Mutating a minibinder against an Ilumatobacter spore germination protein

The starting design is a helical minibinder of 73 residues, lying across a loop-rich, largely acidic surface of a spore germination protein from Ilumatobacter sp. The structures here are predicted, and every verdict on binding is computed from their interfaces rather than measured.

Target sequence: MKVYFLRDERLAISHRMVAAPAVLRGALDALFAGPTDVEAAAGLHTQIPDGTELRSVNLVDGTATIDVTSELERGGGSMSMLARLSEIVFTATQFDNVDEVVFWLDGEPVQFFGGEGIVLDEPWARIDVDRDFTGDILIDSPVPGSTVTSPFVVTGEGDVFEGDFPLEITRDGERLGELINVFAGAYGDWRSFEVSVTVDAPPGPIELVALSGQGCTPDVEPNCKLYETIVPLVLAD

Starting binder sequence: SEEEEKEVEKEIDELLDKLEELGVKLKRVHPRVYHLYDTVFKELSLKDKKRIRRVLARYVEKEEKKKEEEEKK

A model of the two together, with the target as the first chain:
């Protein structure tokens, strides 16, 4: 099961083992428990306040009503508030039967969230999460801080300008080997990808880097944003 | 209702006009909303149209605040 934490102010995926049949509850409980020490050392964090607990979850016709303790609303500015909602929305909607989330605090429906009053009077789906939290490419595996051996498989989802993106391995800011062209989704249709990566280098730290927005210019596309998804890894023999 | 749906659609068009005035290319900043608007908008439920309105309004607010800060000099 996926858990959507944050790394460098963007959603970052890690995994937990969650027993059926309560997979939605289990994933949310794991999210609220926060990153492990290993994950934190790899830069994973959460904007969900410490002490936030899941009170209940009820799924009806694709809408998950998620009732949490009021700690969820405490602390941070509007970006922190949006980030913690994004972690919950993505973690909940990973399941095919969950399309959207309704938030309750301490058994009461929420219309306004946080001190600045983020409007939550309608259910939230993934489309409600700002692109700056997702970027164009989400890496599912390997997770940040993982040890990998060559070859290893990279999985994820992407929605990139021309339907493909370059993937590379770097060490100390220098590319190791050739760019790998990866096919993903385009035009708002996120699609899964799976690619095998071979690295011929001594053991030690590496970075998996997925690049989006290449070929984007101000004269053609004036809101051109170059999204980079970076997963720190340890290469082993 | 049909009357509520037409009001929501009008508001979406106004928000899109504002984004254009702000120099924001929706295709780049929110490809999913752009795709839905460009291809299947008339077929979307009122619920989905309200969601699109909410997303567009958030982008307009974000960009208006950004522009205001750039013009403080």
């Amino acid at each position: 099961m996926k858990v959507y934490f944050l790394r460098d102010e963007r959603l970052a995926i890690s995994h937990r083992m969650v027993a059926a049949p309560a997979v939605l509850r289990g994933a949310l409980d794991a999210l609220f428990a926060g990153p492990t020490d290993v994950e934190a050392a790899a830069g994973l964090h959460t904007q969900i306040p410490d002490g936030t607990e899941l009170r209940s979850v009820n799924l009806v016709d694709g809408t998950a009503t998620i009732d949490v303790t009021s700690e969820l609303e405490r602390g941070g500015g509007s970006m922190s508030m949006l980030a913690r909602l994004s972690e919950i929305v993505f973690t909940a909607t990973q399941f095919d039967n969950v399309d959207e989330v309704v938030f309750w605090l301490d058994g009461e429906p929420v219309q306004f969230f946080g001190g600045e009053g983020i409007v939550l009077d309608e259910p939230w789906a993934r489309i409600d999460v700002d692109r700056d939290f997702t970027g164009d490419i989400l890496i599912d595996s390997p997770v940040p801080g993982s040890t990998v051996t060559s070859p290893f498989v990279v999985t994820g989802e992407g929605d990139v300008f021309e339907g493909d993106f370059p993937l590379e391995i770097t060490r100390d800011g220098e590319r190791l080997g050739e760019l790998i062209n990866v096919f993903a989704g385009a035009y708002g249709d996120w699609r899964s990808f799976e690619v095998s990566v071979t690295v011929d280098a001594p053991p030690g730290p590496i970075e998996l880097v997925a690049l989006s927005g290449q070929g984007c210019t101000p004269d053609v596309e004036p809101n051109c944003k170059l999204y980079e998804t970076i997963v720190p890894l340890v290469l082993a023999d | 209702s049909e009357e509520e749906e037409k009001e929501v659609e009008k508001e979406i068009d106004e928000l899109l006009d504002k984004l254009e005035e702000l120099g924001v290319k929706l295709k780049r900043v929110h490809p999913r909303v752009y795709h839905l608007y460009d291809t299947v908008f008339k077929e979307l439920s009122l619920k989905d149209k309200k969601r699109i309105r909410r997303v567009l309004a958030r982008y307009v607010e974000k960009e208006e605040k950004k522009k205001e800060e750039e013009e403080k000099k």

A binder loop carrying K25, R28 and V29 meets the target around E221 to N223. Binder H30 and the second helix rest against target I127, R131 and Y187. The third helix offers a row of positive side chains, K47, R51, R54, R58 and K62, to the region around target E100, D128 and D130. Each trial mutates the baseline, meaning the best binder so far, and is compared with it.

Q: What does R28N, in the binder's loop, do?

A: Computed binding goes up. The arginine lies against target C216 and N223 and forms a salt bridge with E221. Asparagine gives up that bridge but keeps the packing, reaches target C224, and adds hydrogen bonds involving target R131 and the P222 backbone. Binder K25 takes over the pairing with E221. A short polar side chain seems to fit this target loop better, and R28N joins the baseline.

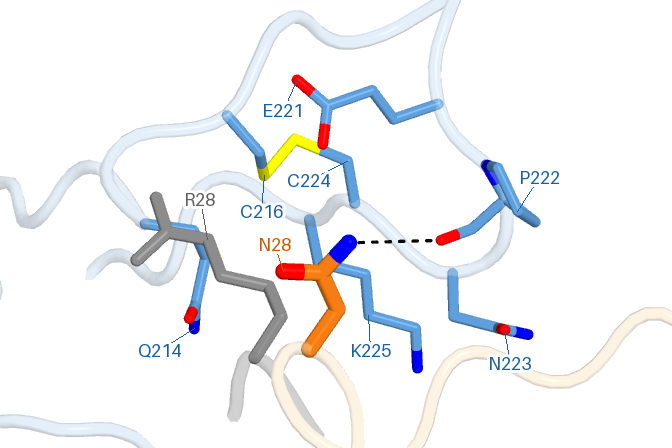
R28N near target C216 and E221 to C224, with the old side chain in gray, the new one in orange and target residues in blue. Only one of the repeated predictions is pictured each time, with dashes for its possible hydrogen bonds; the discussion ignores those that don't recur across predictions.

Q: How does V33D fare in the second helix?

A: It sends computed binding down sharply. Valine sits against target I127, whereas the aspartate variant has no reliable predicted placement. Pressing a charge against a hydrophobic side chain is the likely cost.

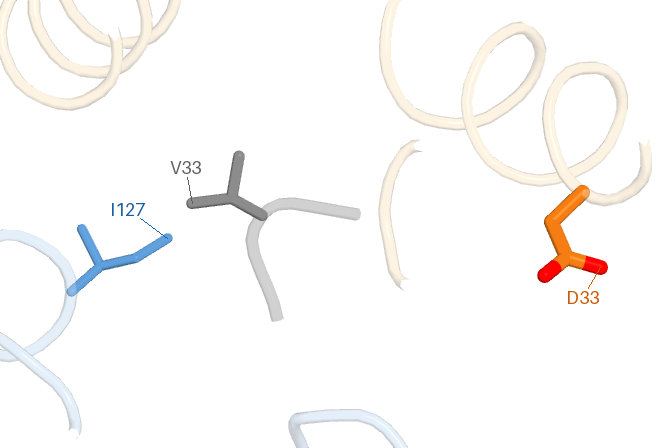
V33D beside target I127, with the variant overlaid on the baseline pose.

Q: What about P31L in the second helix together with Y59A in the third?

A: Computed binding goes far down. In the baseline, the proline touches target R131 and the tyrosine grazes D130 and R131. The variant cannot be placed with confidence. Proline may help shape the start of its helix, but the trial does not separate the mutations.

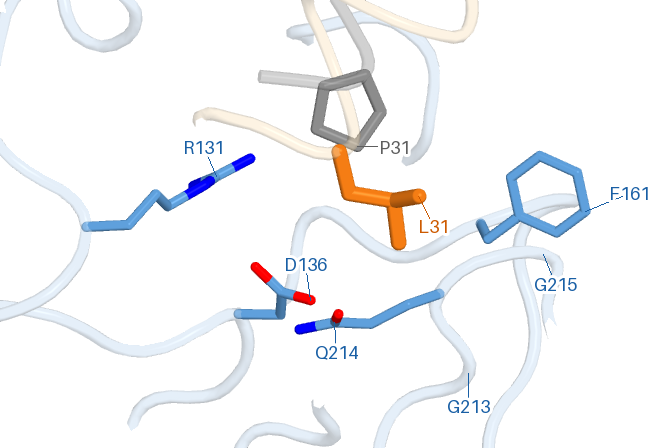
P31L among target R131, D136, F161 and Q214.

Q: What happens with lysine in both the loop and the third helix, as N28K and R54K?

A: There is a large drop in computed binding. N28 fits against target P222 to C224, while R54 pairs with target D128 and hydrogen bonds to the P123 backbone. No dependable pose emerges for the lysines. Lysine keeps arginine's charge without its broad hydrogen-bonding head and is longer than asparagine, so either change could be responsible.

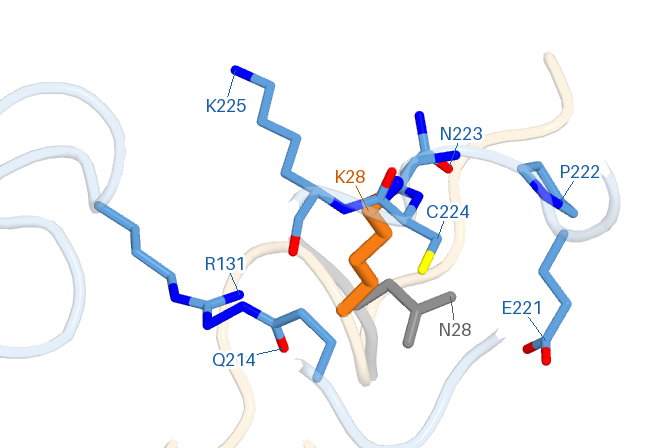
N28K overlaid on the baseline pose, near target R131 and E221 to K225.

Q: What is the effect of R51H, in the third helix?

A: Computed binding goes down. Arginine bridges target E100 and D128 while lying against I127. Histidine is shorter and mostly neutral, so it probably cannot span those acids, though the variant's pose is too uncertain to show this.

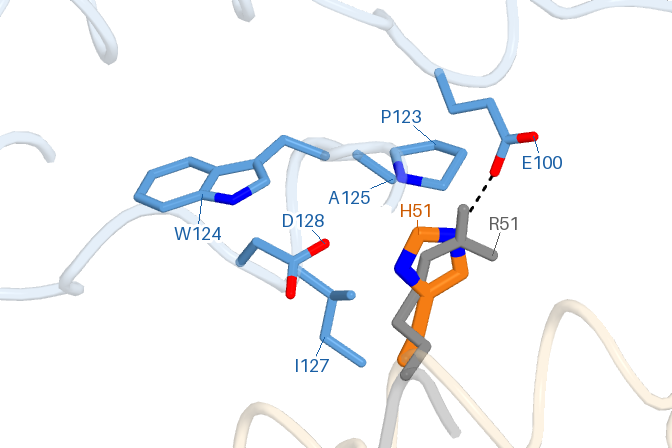
R51H with target E100, P123, I127 and D128.

Q: How do R32I in the second helix and R58L in the third work out?

A: Together they take computed binding down steeply. R32 contacts target I127 and G188, and R58 leans on target W124 and pairs with D128. The variant finds no convincing placement. Neither new side chain can form hydrogen bonds or salt bridges, but the loss cannot be assigned to one of them.

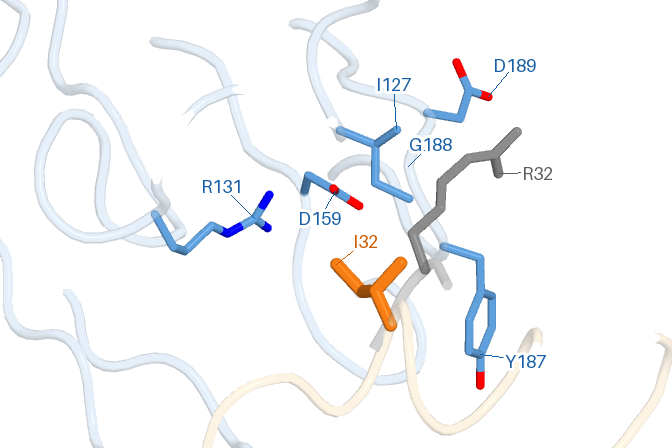
R32I near target I127, R131, Y187 and G188.

Q: What follows from K25A, in the loop?

A: Computed binding stays about level. Alanine loses the salt bridge to target E221 but still touches P222 and keeps its backbone hydrogen bond to N223. The lysine's charge therefore appears dispensable. The baseline keeps K25.

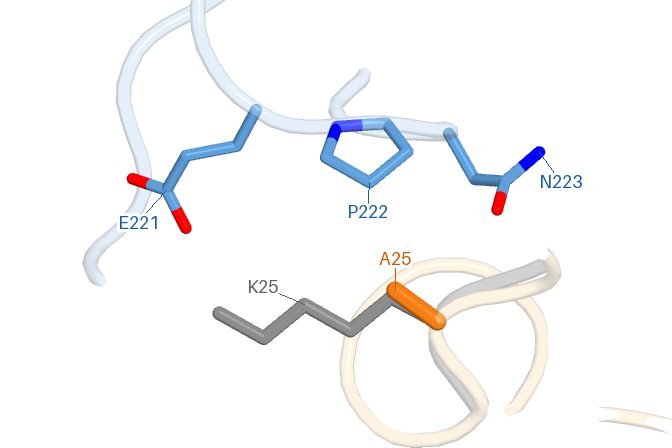
K25A beside target E221, P222 and N223.

Q: And H35F, in the second helix?

A: Computed binding hardly moves. Histidine only brushes target Y187, while phenylalanine rests more fully against it. The extra aromatic contact brings no clear gain, and the mutation is not carried forward.

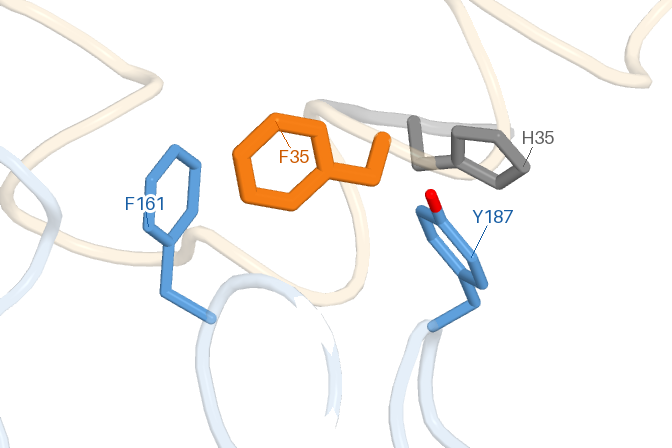
H35F with target F161 and Y187.

Q: What does the charge reversal R58E do in the third helix?

A: Computed binding goes down a long way. Arginine contacts target W124 and forms a salt bridge with D128, but the glutamate variant has no trustworthy pose. Repulsion from target D128 and nearby D130 is a plausible cause.

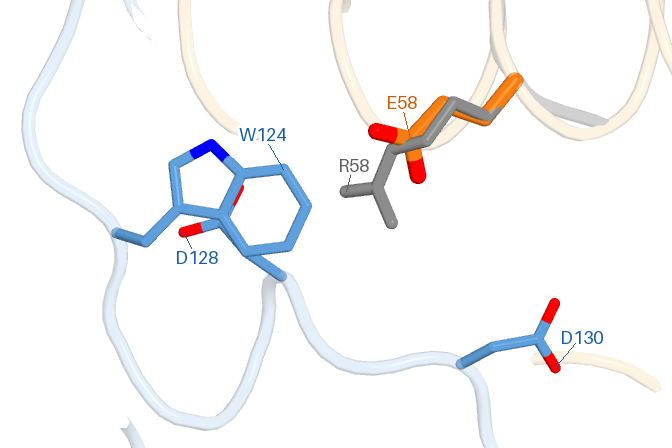
R58E overlaid on the baseline pose, with target W124, D128 and D130.

Q: How about K47Y, earlier in the same helix?

A: The result is a steep fall in computed binding. Lysine forms a salt bridge with target E100, and with tyrosine the binder's placement becomes uncertain. Losing the charge pair, adding a bulky ring, or both could explain it.

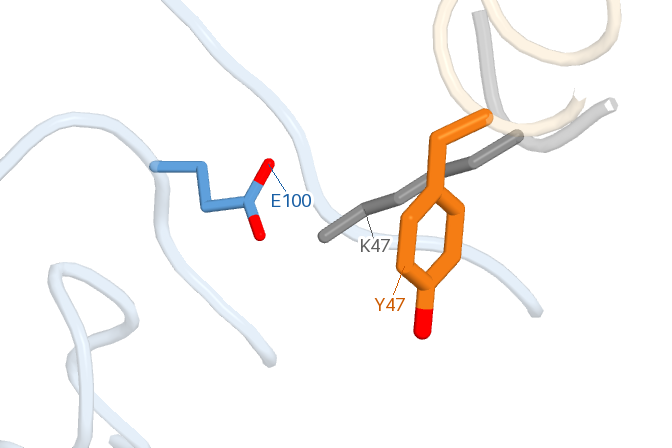
K47Y beside target E100.

Q: What comes of combining R32A and H35M in the second helix?

A: Computed binding goes up by a large margin. Where arginine touches target I127 and G188, alanine touches Y187. Methionine replaces histidine's glancing contact with packing against both target F161 and Y187. Binder P31 moves from target R131 to F161, binder Y34 also reaches F161, and binder H30 picks up R131.

Removing a long charged side chain while adding a flexible hydrophobic one may let the helix settle onto these aromatic rings. Neither mutation is tried alone, so the credit belongs to the pair, and both enter the baseline.

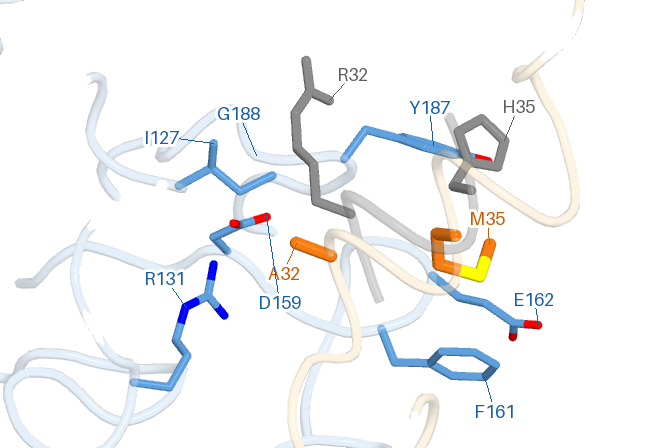
R32A and H35M among target I127, F161, Y187 and G188.

Q: Where do N28H in the loop and Y59F in the third helix lead?

A: Computed binding goes down. Histidine touches target C216 and E221 but lacks asparagine's packing on N223 and C224 and its hydrogen bond to the P222 backbone. Phenylalanine loses tyrosine's light touch on target D130 and R131. Binder K25 also loses its bridge to target E221, and binder H30 its hydrogen bond to target I127. Either mutation could drive this loosening.

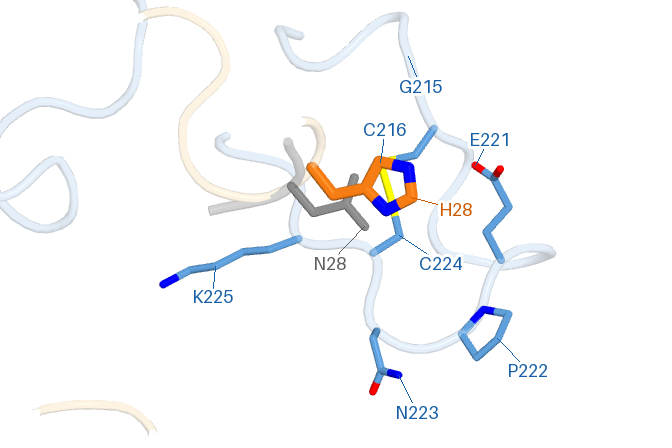
N28H near target C216 and E221 to C224.

Q: What if N28H comes with L36E, in the second helix?

A: Computed binding drops heavily. N28 normally nestles against target P222 to C224, and L36 lies on target Y187. The variant yields no reliable pose. Putting a charge on that aromatic contact probably hurts, although the histidine may contribute too.

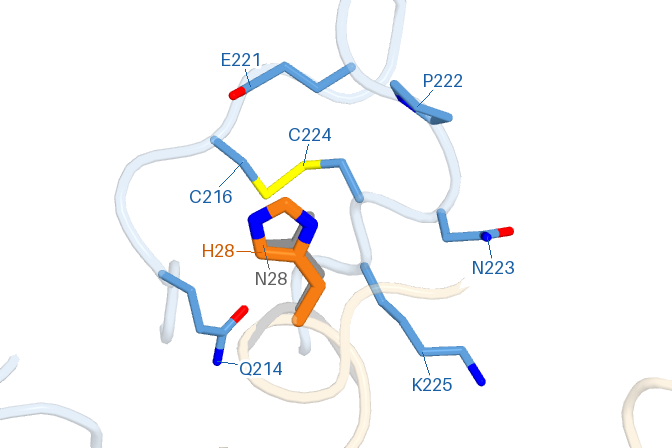
N28H with target Q214, C216 and E221 to K225.

Q: How does the binder respond to P31T in the second helix plus K62L in the third?

A: Its computed binding goes far down. Proline now rests on target D136 and F161, and lysine pairs with target D130 and D132. The new contacts cannot be read with confidence. Leucine cannot form salt bridges and threonine lacks proline's rigid ring, so both are suspects.

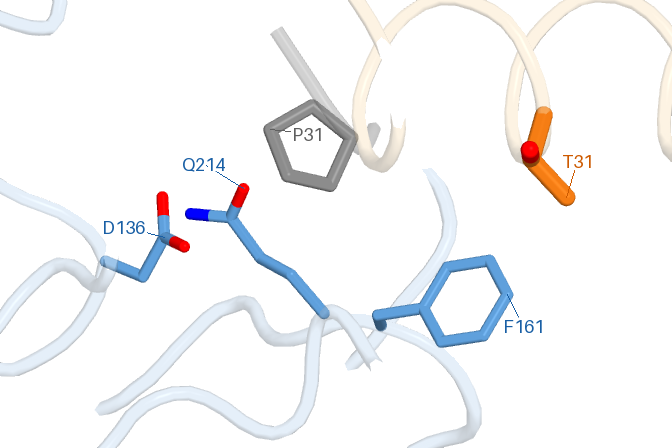
P31T overlaid on the baseline pose, near target D136, F161 and Q214.

Q: What does K62R do on its own?

A: It brings computed binding down. Arginine forms salt bridges with target D130 and D132 just as lysine does, so the contacts do not explain the loss.

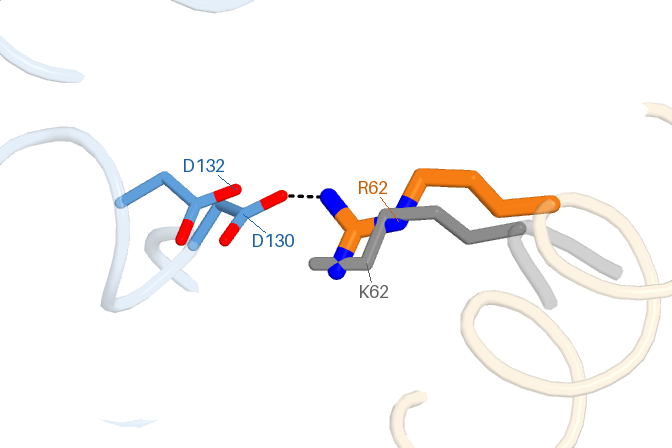
K62R beside target D130 and D132.

Q: What about R58H, a turn earlier in the third helix?

A: Computed binding goes up. In this baseline, arginine touches target W124 and hydrogen bonds to the D128 backbone, with no salt bridge. Histidine instead sits against target D130 and hydrogen bonds to it. This suggests that a well-placed polar contact matters more here than a full positive charge. R58H is carried forward.

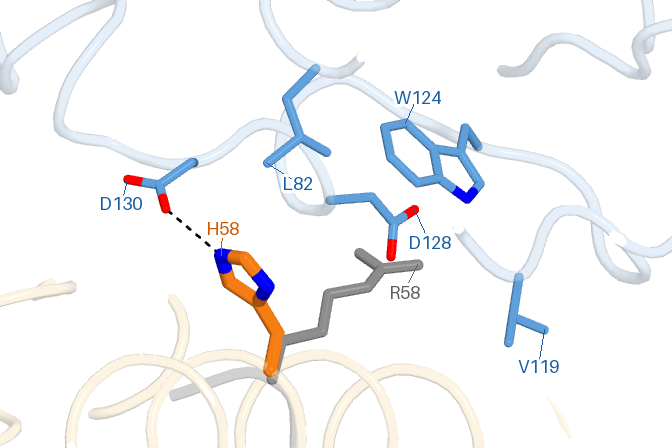
R58H among target W124, D128 and D130.

Q: How does Y59E, at the neighbouring position, turn out?

A: Computed binding goes down. Tyrosine now lies against target D130 and hydrogen bonds to the R131 backbone. Glutamate places a negative charge close to D130, probably causing repulsion. Elsewhere, binder N28 loses a hydrogen bond to target E221, while binder H30 loses its hydrogen bond to target I127 and binder A32 its packing there.

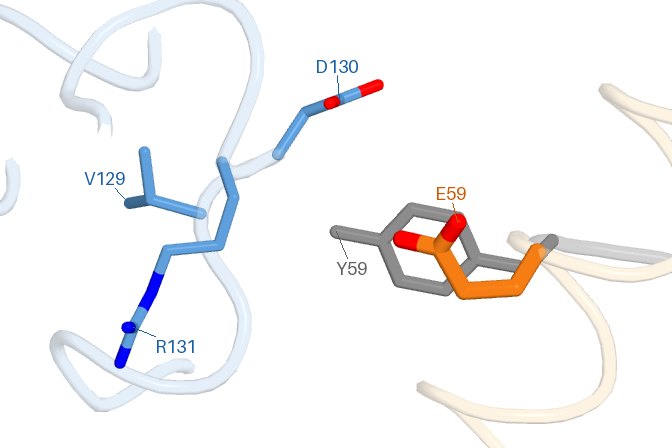
Y59E with target V129, D130 and R131.

The best design overall carries R28N, R32A, H35M and R58H. Its computed binding is far above that of the starting design, and its interface is predicted with confidence.

Final binder sequence: SEEEEKEVEKEIDELLDKLEELGVKLKNVHPAVYMLYDTVFKELSLKDKKRIRRVLAHYVEKEEKKKEEEEKK

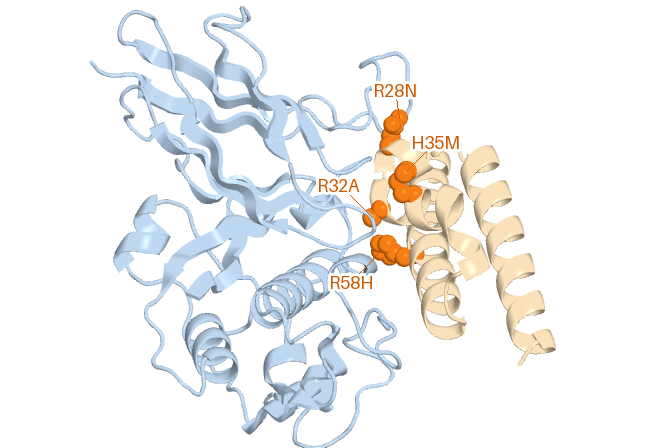
The final complex, with the target in pale blue, the binder in pale orange and the side chains of R28N, R32A, H35M and R58H as orange spheres.

Against target I127, F161 and Y187, the predictions favor a largely hydrophobic second helix. Binder P31, A32, V33, Y34, M35 and L36 supply that face, with a small side chain at 32 and a flexible one at 35 favored as a pair. In the binder's loop, they favor a compact hydrogen-bonding asparagine at 28 against target E221 to C224, while position 25 tolerates losing its charge.

Along the third helix, the predictions favor K47 and R51 facing target E100 and D128, and lysine over arginine at 62 facing target D130 and D132. Binder R54 also pairs with D128, though it is never changed alone. Histidine at 58 and tyrosine at 59 provide polar rings beside target D130. The changes to avoid, by these predictions, are acidic side chains at binder positions 33, 58 and 59, and possibly 36, along with replacing the long positive side chains at 47 and 51 with rings.